Designing a minibinder against acyloxyacyl hydrolase

The target is acyloxyacyl hydrolase from Pseudomonadota, possibly a single domain of it: MPHPASTSVTSLAWRALIRHRLLLAFLMLGMSGGVAKAVNIDLTAGASVTSGERSTSVAAMDVLSTTRQWKGIAVQPDVGLSYVSARQHQGGDFDQGVWVAAAGIRLPELWHHVFFSFQVAAATPRTPALSSTQQLVSSLGWSHHGFVILVRHISNGSTRKPNLGETMLLAGVDRKMP

The starting minibinder is: DDDDDDEDDEEEERRREILKPLLLEFFVNFFFFQVYVDYYNYLKDNGDDDDEVVEEVREAIIIQLINMIITIISILQL

Folding the sequences together gives this model.
Amino acid sequence: MPHPASTSVTSLAWRALIRHRLLLAFLMLGMSGGVAKAVNIDLTAGASVTSGERSTSVAAMDVLSTTRQWKGIAVQPDVGLSYVSARQHQGGDFDQGVWVAAAGIRLPELWHHVFFSFQVAAATPRTPALSSTQQLVSSLGWSHHGFVILVRHISNGSTRKPNLGETMLLAGVDRKMP
Amino acid sequence: DDDDDDEDDEEEERRREILKPLLLEFFVNFFFFQVYVDYYNYLKDNGDDDDEVVEEVREAIIIQLINMIITIISILQL
């Protein structure tokens, strides 16, 4: 009975499809908004921390598209790319920088120019802080007069261990597209 | 009849003014909940013996979860 090999391959294929479907759906939703019309671009940089390690530098870009309404609350598709620098002097597990590509939504202007954003992301390569190719990104920030500052947390929601997460403080500029 | 339309618009504006702070409160708690859960799991997995720190982190997670539940219930009542 060639039970284990056939079943294992099929199960792995379904798990990969399920994991990547959510990411693909969020990326396609964000790219559809971005392709239709990009309204704002955020360019930010700053520092990130994780448990048991020194801080590292981060650069990020987010493309925001046309605002939509949900019960009078503005919602924007938000497609982002971040680079988390290596922590080379901390040892082997953090020797490479990590690229994070994300898509999701932003709720701009919740209260006095404060926004919240939630995205699903793909990250590569893995680190103990970003230990899965699929990640969740939450951001809380403030944006006014072309200036933006935010805190961001990236982790896999404890679906894979270790899951130390990256917590970052970013600041930069928000530019409107013509 | 037209007065009813104006009153409906004012009520919707009032709901949005109440809804936005509730959403902000929920998402602030959600953000810190994620951070604290990851930190709690780090402390537990690495065998840290500082029971006081572990208890403080766990209490913060519970408070954040309770606040999220309360704010969700409040949002649903709008």
């Amino acid at each position: 009975m060639p039970h284990p090999a056939s079943t294992s391959v099929t199960s792995l294929a379904w798990r990969a499809l399920i994991r990547h479907r959510l990411l693909l759906a969020f990326l396609m939703l964000g790219m559809s908004g971005g392709v239709a019309k990009a309204v704002n671009i955020d360019l930010t940089a700053g520092a990130s921390v994780t448990s048991g390690e020194r801080s590292t530098s981060v650069a990020a870009m987010d493309v925001l598209s046309t605002t939509r309404q949900w019960k009078g609350i503005a919602v924007q598709p938000d497609v982002g790319l971040s680079y988390v620098s290596a922590r080379q002097h901390q040892g082997g597990d953090f020797d490479q920088g990590v690229w994070v590509a994300a898509a999701g939504i932003r709720l701009p202007e919740l209260w006095h120019h404060v926004f919240f954003s939630f995205q699903v992301a793909a990250a590569t390569p893995r680190t103990p802080a970003l230990s899965s190719t699929q990640q969740l990104v939450s951001s809380l920030g403030w944006s006014h007069h072309g200036f933006v500052i935010l805190v961001r947390h990236i982790s896999n929601g404890s679906t894979r261990k270790p899951n130390l997460g990256e917590t970052m403080l970013l600041a930069g500029v928000d530019r409107k597209m013509p | 009849d037209d007065d009813d339309d104006d009153e409906d618009d004012e009520e919707e504006e009032r709901r949005r003014e109440i809804l936005k702070p509730l959403l902000l409160e929920f998402f602030v708690n959600f953000f810190f909940f994620q951070v604290y859960v990851d930190y709690y799991n780090y402390l537990k997995d690495n065998g840290d013996d500082d029971d006081e720190v572990v208890e403080e982190v766990r209490e913060a997670i519970i408070i954040q979860l309770i606040n999220m539940i309360i704010t969700i219930i409040s949002i649903l009542q709008l």

Every structure and every shift in binding described here comes from computation, and none has been checked by experiment.

The first candidate makes the binder mutations F27->I and F31->V, and is predicted to weaken binding greatly. In the starting design, our initial reference, both residues lie on the first helix: F27 rests against target L107 and F116, while F31 spans target S138, L140, V151, R152 and H153. The candidate cannot be placed reliably on the target. Smaller, beta-branched side chains may cover these strands poorly, and both mutations are dropped.

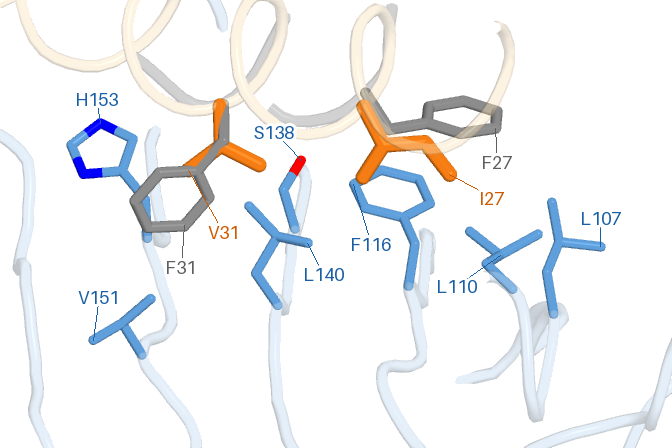
F27->I and F31->V overlaid on the reference pose near target L107, F116 and H153, with old side chains gray, new ones orange and target residues blue. Throughout, dashed lines are the polar contacts of just the one model drawn; some don't hold up in repeat predictions, and the text doesn't count them.

F27->L with Q64->Y is predicted to strengthen binding. L27 keeps target F116 and lets go of L107, while binder L24 now reaches target V114 and binder F31 reaches target F116. Position 64, on the second helix, has no lasting target contact before or after. The slimmer leucine may let its neighbors settle closer, although its effect is not isolated. This candidate becomes the reference.

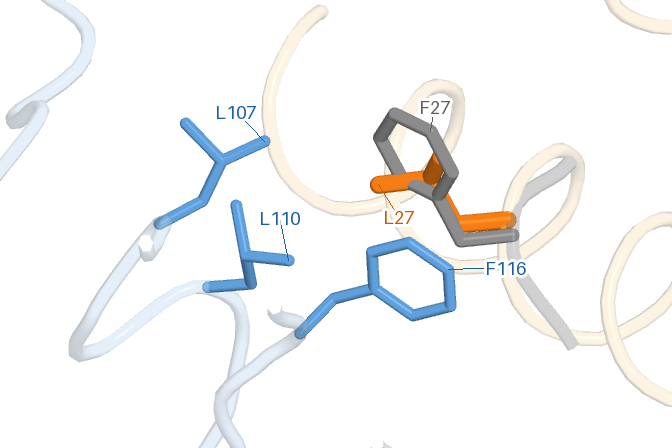
F27->L beside target L107, L110 and F116.

D4->G with Y64->N leaves predicted binding essentially unchanged. Neither the binder's loop position 4 nor position 64 holds a steady target contact. The tyrosine thus seems dispensable, which points to L27 as the likelier source of the previous gain. The reference stays.

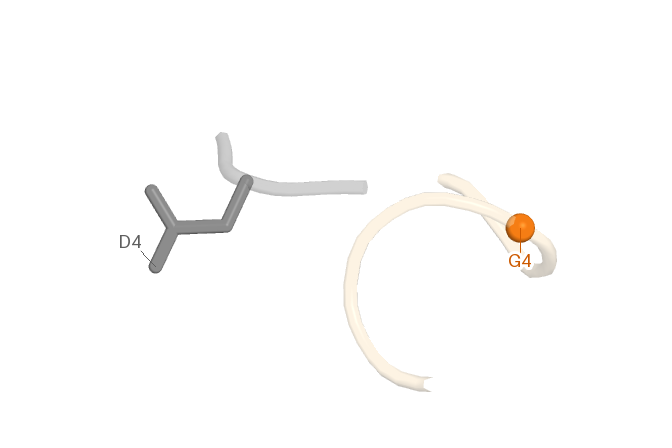
D4->G, with no target residue close enough to draw.

Combining L27->Y and F31->I is predicted to weaken binding sharply. Both original residues touch target F116, and with them replaced no dependable complex emerges. Tyrosine brings bulk and a hydroxyl to a nonpolar patch, while isoleucine lacks the ring's broad face. Either could be responsible, and neither is kept.

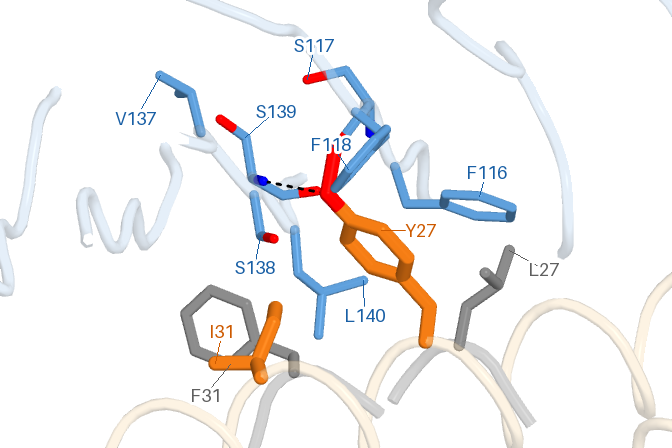
L27->Y and F31->I near target F116, F118, S138 and L140.

With L19->V and N41->H, predicted binding hardly moves. The shorter V19 only grazes target I73, and H41 trades the asparagine's hydrogen bond to target S158 for a faint touch. Binder P21 meanwhile meets target W111. These outlying contacts appear forgiving, but nothing is gained overall and the reference stands.

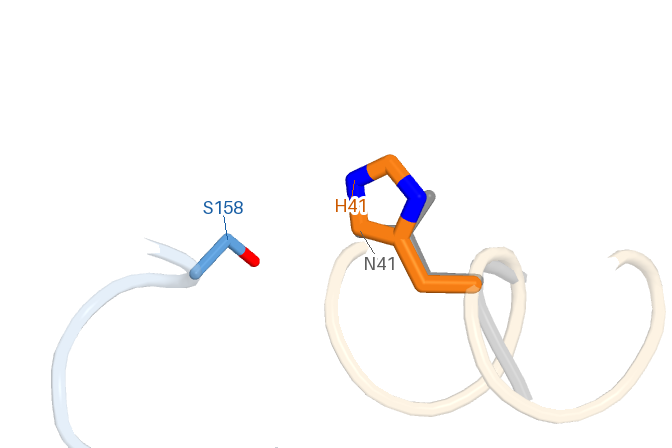
N41->H beside target S158.

The pair F31->M and Y39->H is predicted to weaken binding. M31 retains the ring's partners and adds target S139, and H39 forms a hydrogen bond to target S51, which the tyrosine only brushed. The contacts alone do not explain the loss. A flexible methionine may fit the strands less well than a rigid ring, and the candidate is set aside.

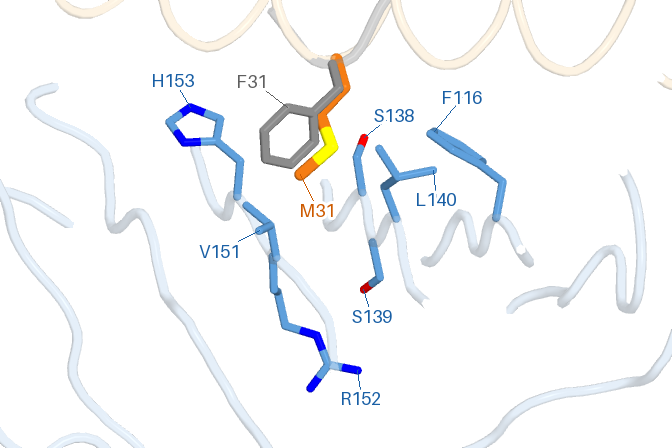
F31->M among target F116, S138, S139, V151 and H153.

Weaker binding is also predicted for L27->F with F31->M. The restored F27 touches target L107 and L110 as well as F116, and binder L23 gains target L110. However, M31 loses target H153, and binder L24 and V28 lose target V114 and L140, respectively. The ring at 27 may hold its neighbors away, though methionine at 31 is common to both of these weakened candidates. The reference keeps L27 and F31.

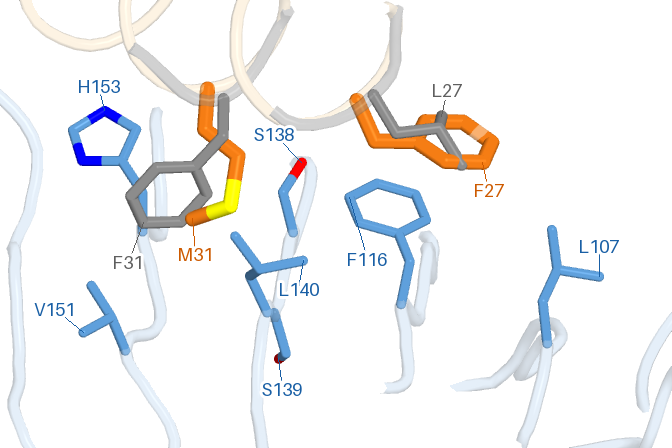
L27->F and F31->M near target L107, F116, L140 and H153.

V28->H together with F31->L is predicted to weaken binding severely. In the reference, V28 sits against target L140, next to the patch covered by F31. The candidate has no trustworthy bound structure, plausibly because a polar histidine meets a leucine just as the neighboring ring is removed. It is discarded.

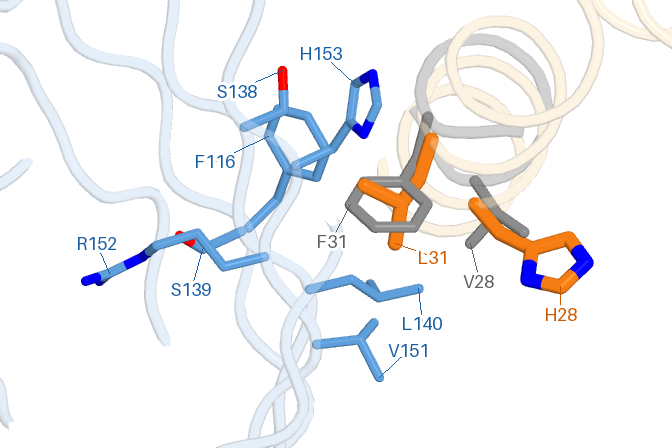
V28->H and F31->L overlaid on the reference pose near target L140, V151 and H153.

For D38->T and Y42->T, the prediction is weaker binding. Binder D38 hydrogen bonds to target H153, S155 and N163, and T38 keeps only the bond to H153. T42 still touches target L164 and bonds to the backbone of N163, but loses the tyrosine's contact with target S51. Threonine's hydroxyl is probably a poor substitute for a carboxylate among these polar partners, although either mutation may contribute. Neither is adopted.

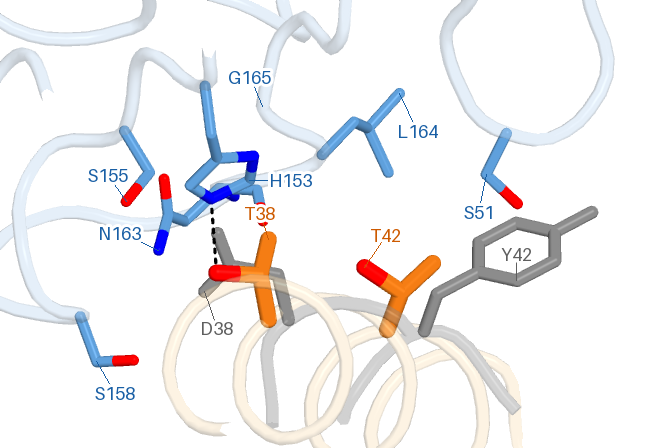
D38->T and Y42->T near target S51, H153, S155, N163 and L164.

Introducing L24->R and F31->Y is predicted to weaken binding by a wide margin. Binder L24 nestles among target L110, W111 and V114, a greasy site that would seem ill suited to a charge. Tyrosine preserves the ring at 31 but adds a hydroxyl that may not fit. The model finds no convincing placement, so the causes cannot be separated, and the reference is retained.

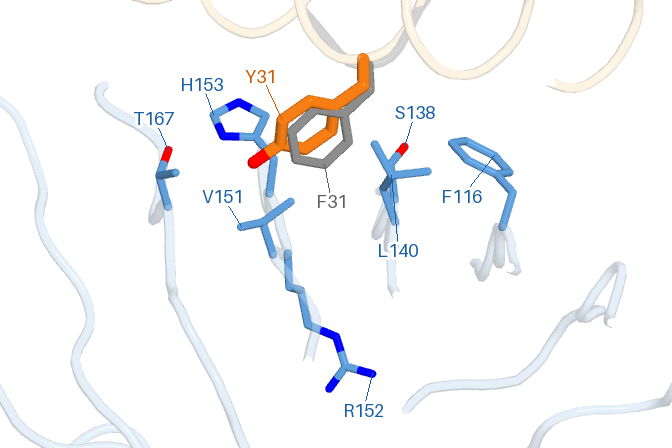
F31->Y overlaid on the reference pose near target F116, S138, V151 and H153.

D9->P with P21->L is predicted to strengthen binding. Position 9 makes no steady target contact in either form. At 21, proline only skims target L110, whereas leucine leans on target W111. Leucine offers the indole ring a larger nonpolar surface, and removing a mid-helix proline may also steady the binder, though the two mutations are not tested apart. Both enter the new reference.

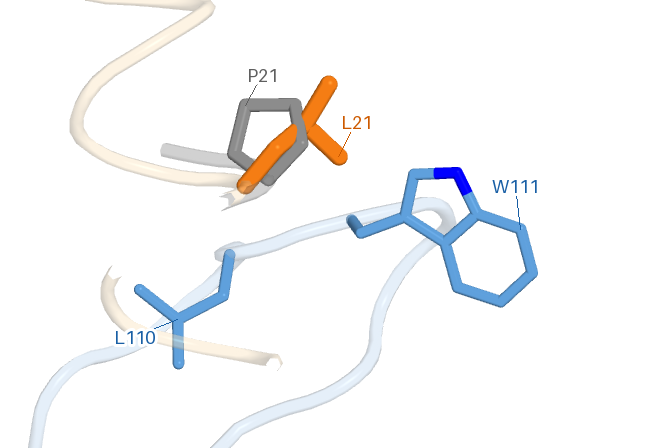
P21->L beside target L110 and W111.

A steep fall in predicted binding follows Q34->G and V35->Q. Binder Q34 hydrogen bonds to target S138, and V35 rests against target H153. Glycine cannot make that side-chain bond and tends to loosen helices, while glutamine replaces a compact nonpolar contact with a long polar one. This may explain why the candidate has no reliable bound arrangement, and it is dropped.

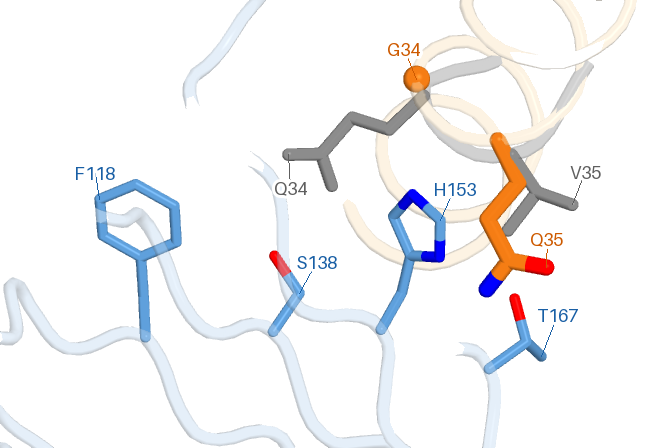
Q34->G and V35->Q overlaid on the reference pose near target S138 and H153.

Q34->M with D38->E is predicted to weaken binding drastically, again without a credible complex. Methionine lacks the amide that bonds to target S138. Glutamate keeps the charge at 38, but its extra methylene could misalign it with target H153, S155 and N163. Polar geometry appears to matter here, and the reference keeps Q34 and D38.

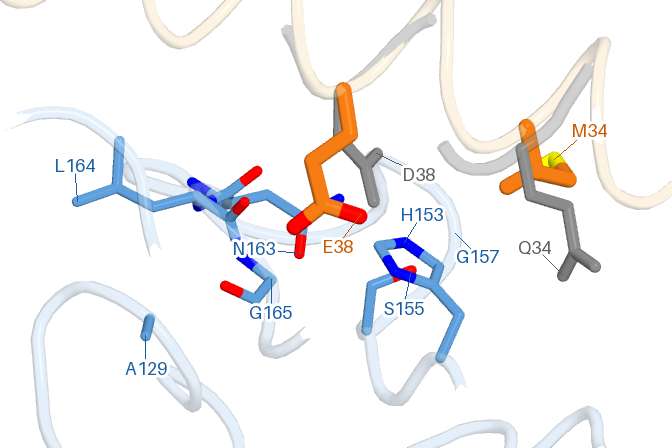
Q34->M and D38->E overlaid on the reference pose near target H153, S155 and N163.

The mutations L24->M and Y42->F are predicted to weaken binding. M24 adds target V114 to the leucine's L110 and W111, F42 adds target G52 to the tyrosine's S51 and L164, and binder F30 gains target F116. Nothing in these contacts accounts for the decline, a reminder that touching more need not mean fitting better. The reference is unchanged.

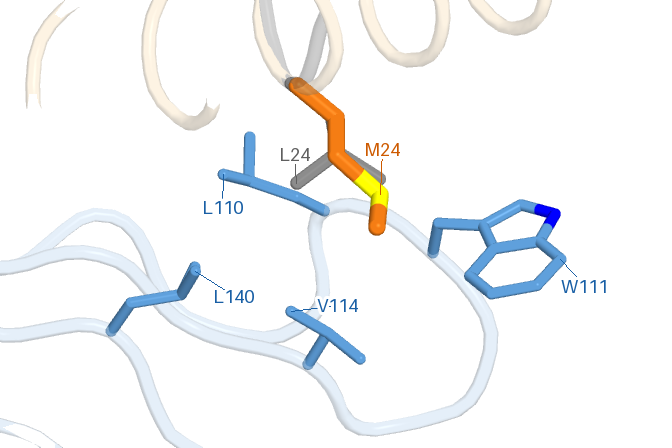
L24->M near target L110, W111, V114 and L140.

Much weaker binding is predicted for L19->F with L23->Y. In the reference, L19 lies against target I73 and L23 touches it lightly. The candidate's position on the target is uncertain, perhaps because two aromatic rings crowd this spot. Both leucines stay.

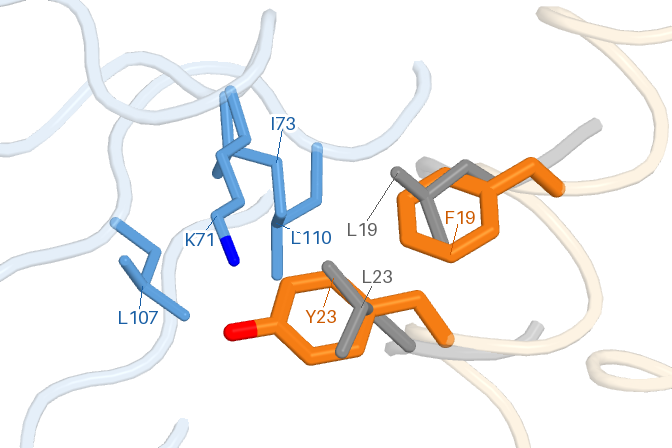
L19->F and L23->Y overlaid on the reference pose near target K71, I73 and L110.

D5->A with D45->I is predicted to strengthen binding. Binder position 5, in a loop, has no stable target contact either way. At 45, a salt bridge to target K161 gives way to a nonpolar contact with target P162. An exposed salt bridge competes with water and often contributes little, so covering the proline may be worth more. This candidate becomes the reference.

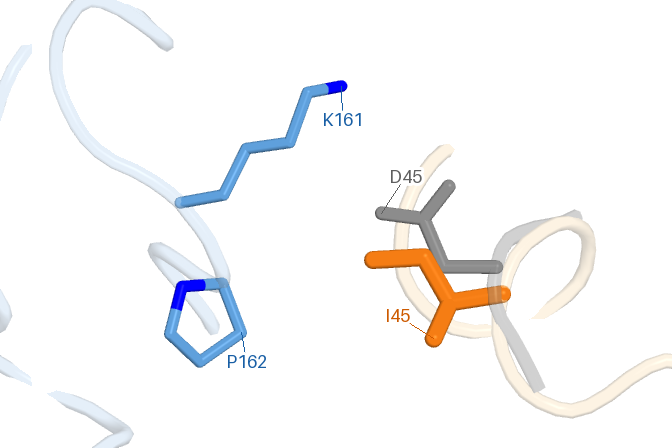
D45->I beside target K161 and P162.

Pairing Q34->S with I45->D is predicted to weaken binding. The short S34 loses the hydrogen bond to target S138 and just brushes H153. D45 gives up target P162 while scarcely reaching K161, and binder F31 slips off target F116. The result fits a preference for both Q34 and I45 without showing which matters more, and the reference keeps both.

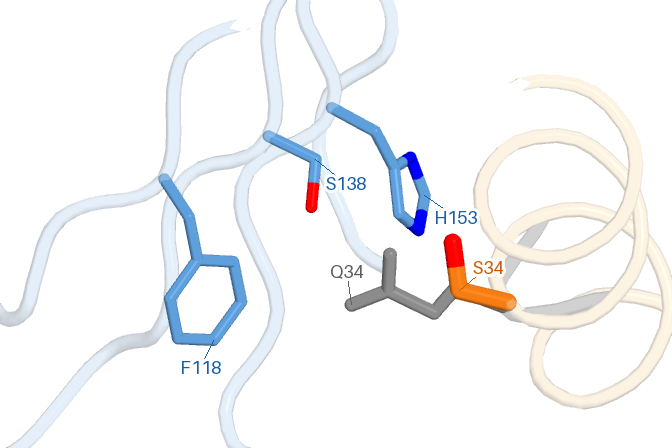
Q34->S near target F118, S138 and H153.

E25->T with V37->F makes no appreciable difference to predicted binding. Binder position 25 has no persistent target contact, and position 37 only grazes target S158 as either valine or phenylalanine. The added ring apparently finds little to cover, so the reference stands.

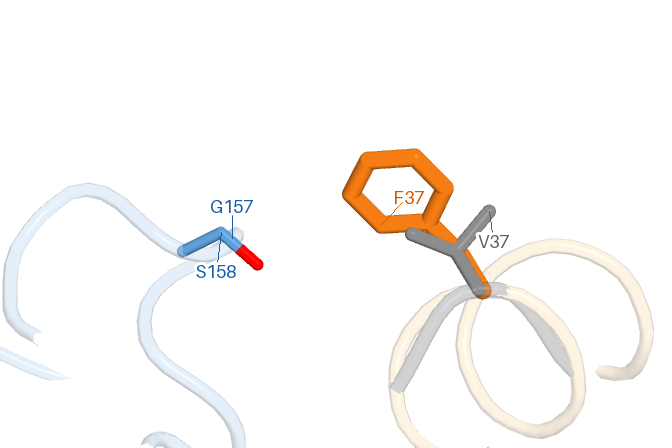
V37->F near target G157 and S158.

The best design carries D5->A, D9->P, P21->L, F27->L, D45->I and Q64->Y. It is predicted to bind far more strongly than the start, with a confidently modelled interface.

Its sequence is: DDDDADEDPEEEERRREILKLLLLEFLVNFFFFQVYVDYYNYLKINGDDDDEVVEEVREAIIIYLINMIITIISILQL

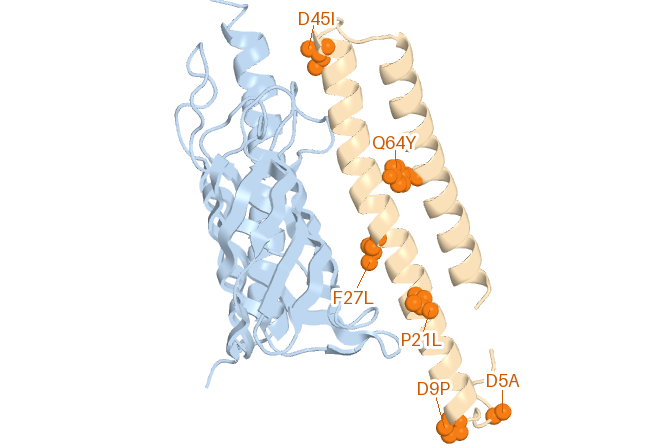
The final complex, with the target pale blue, the binder pale orange and side chains that differ from the start as orange spheres.

The predictions favor a binder that lays one helix along the target's strands and adjoining loops. At its center they favor F31 over target F116, S138, V151, R152 and H153: every candidate replacing it fares worse, though each also carries another mutation. Moderately sized nonpolar residues suit the neighboring surface, with L21 and L24 at target W111, L27 at F116, V28 at L140 and V35 at H153. The polar stretch appears to need Q34 for target S138 and D38 for target H153, S155 and N163. Beyond it, Y42 at target S51 and L164 and I45 at target P162 are preferred.

The predictions argue against paired aromatics at binder positions 19 and 23, charged or polar residues at 24 and 28, and altering the length or polarity of 34 and 38, with the caution that all these changes were made in pairs. Binder positions 4, 25, 37, 41 and 64 appear tolerant of the substitutions tried.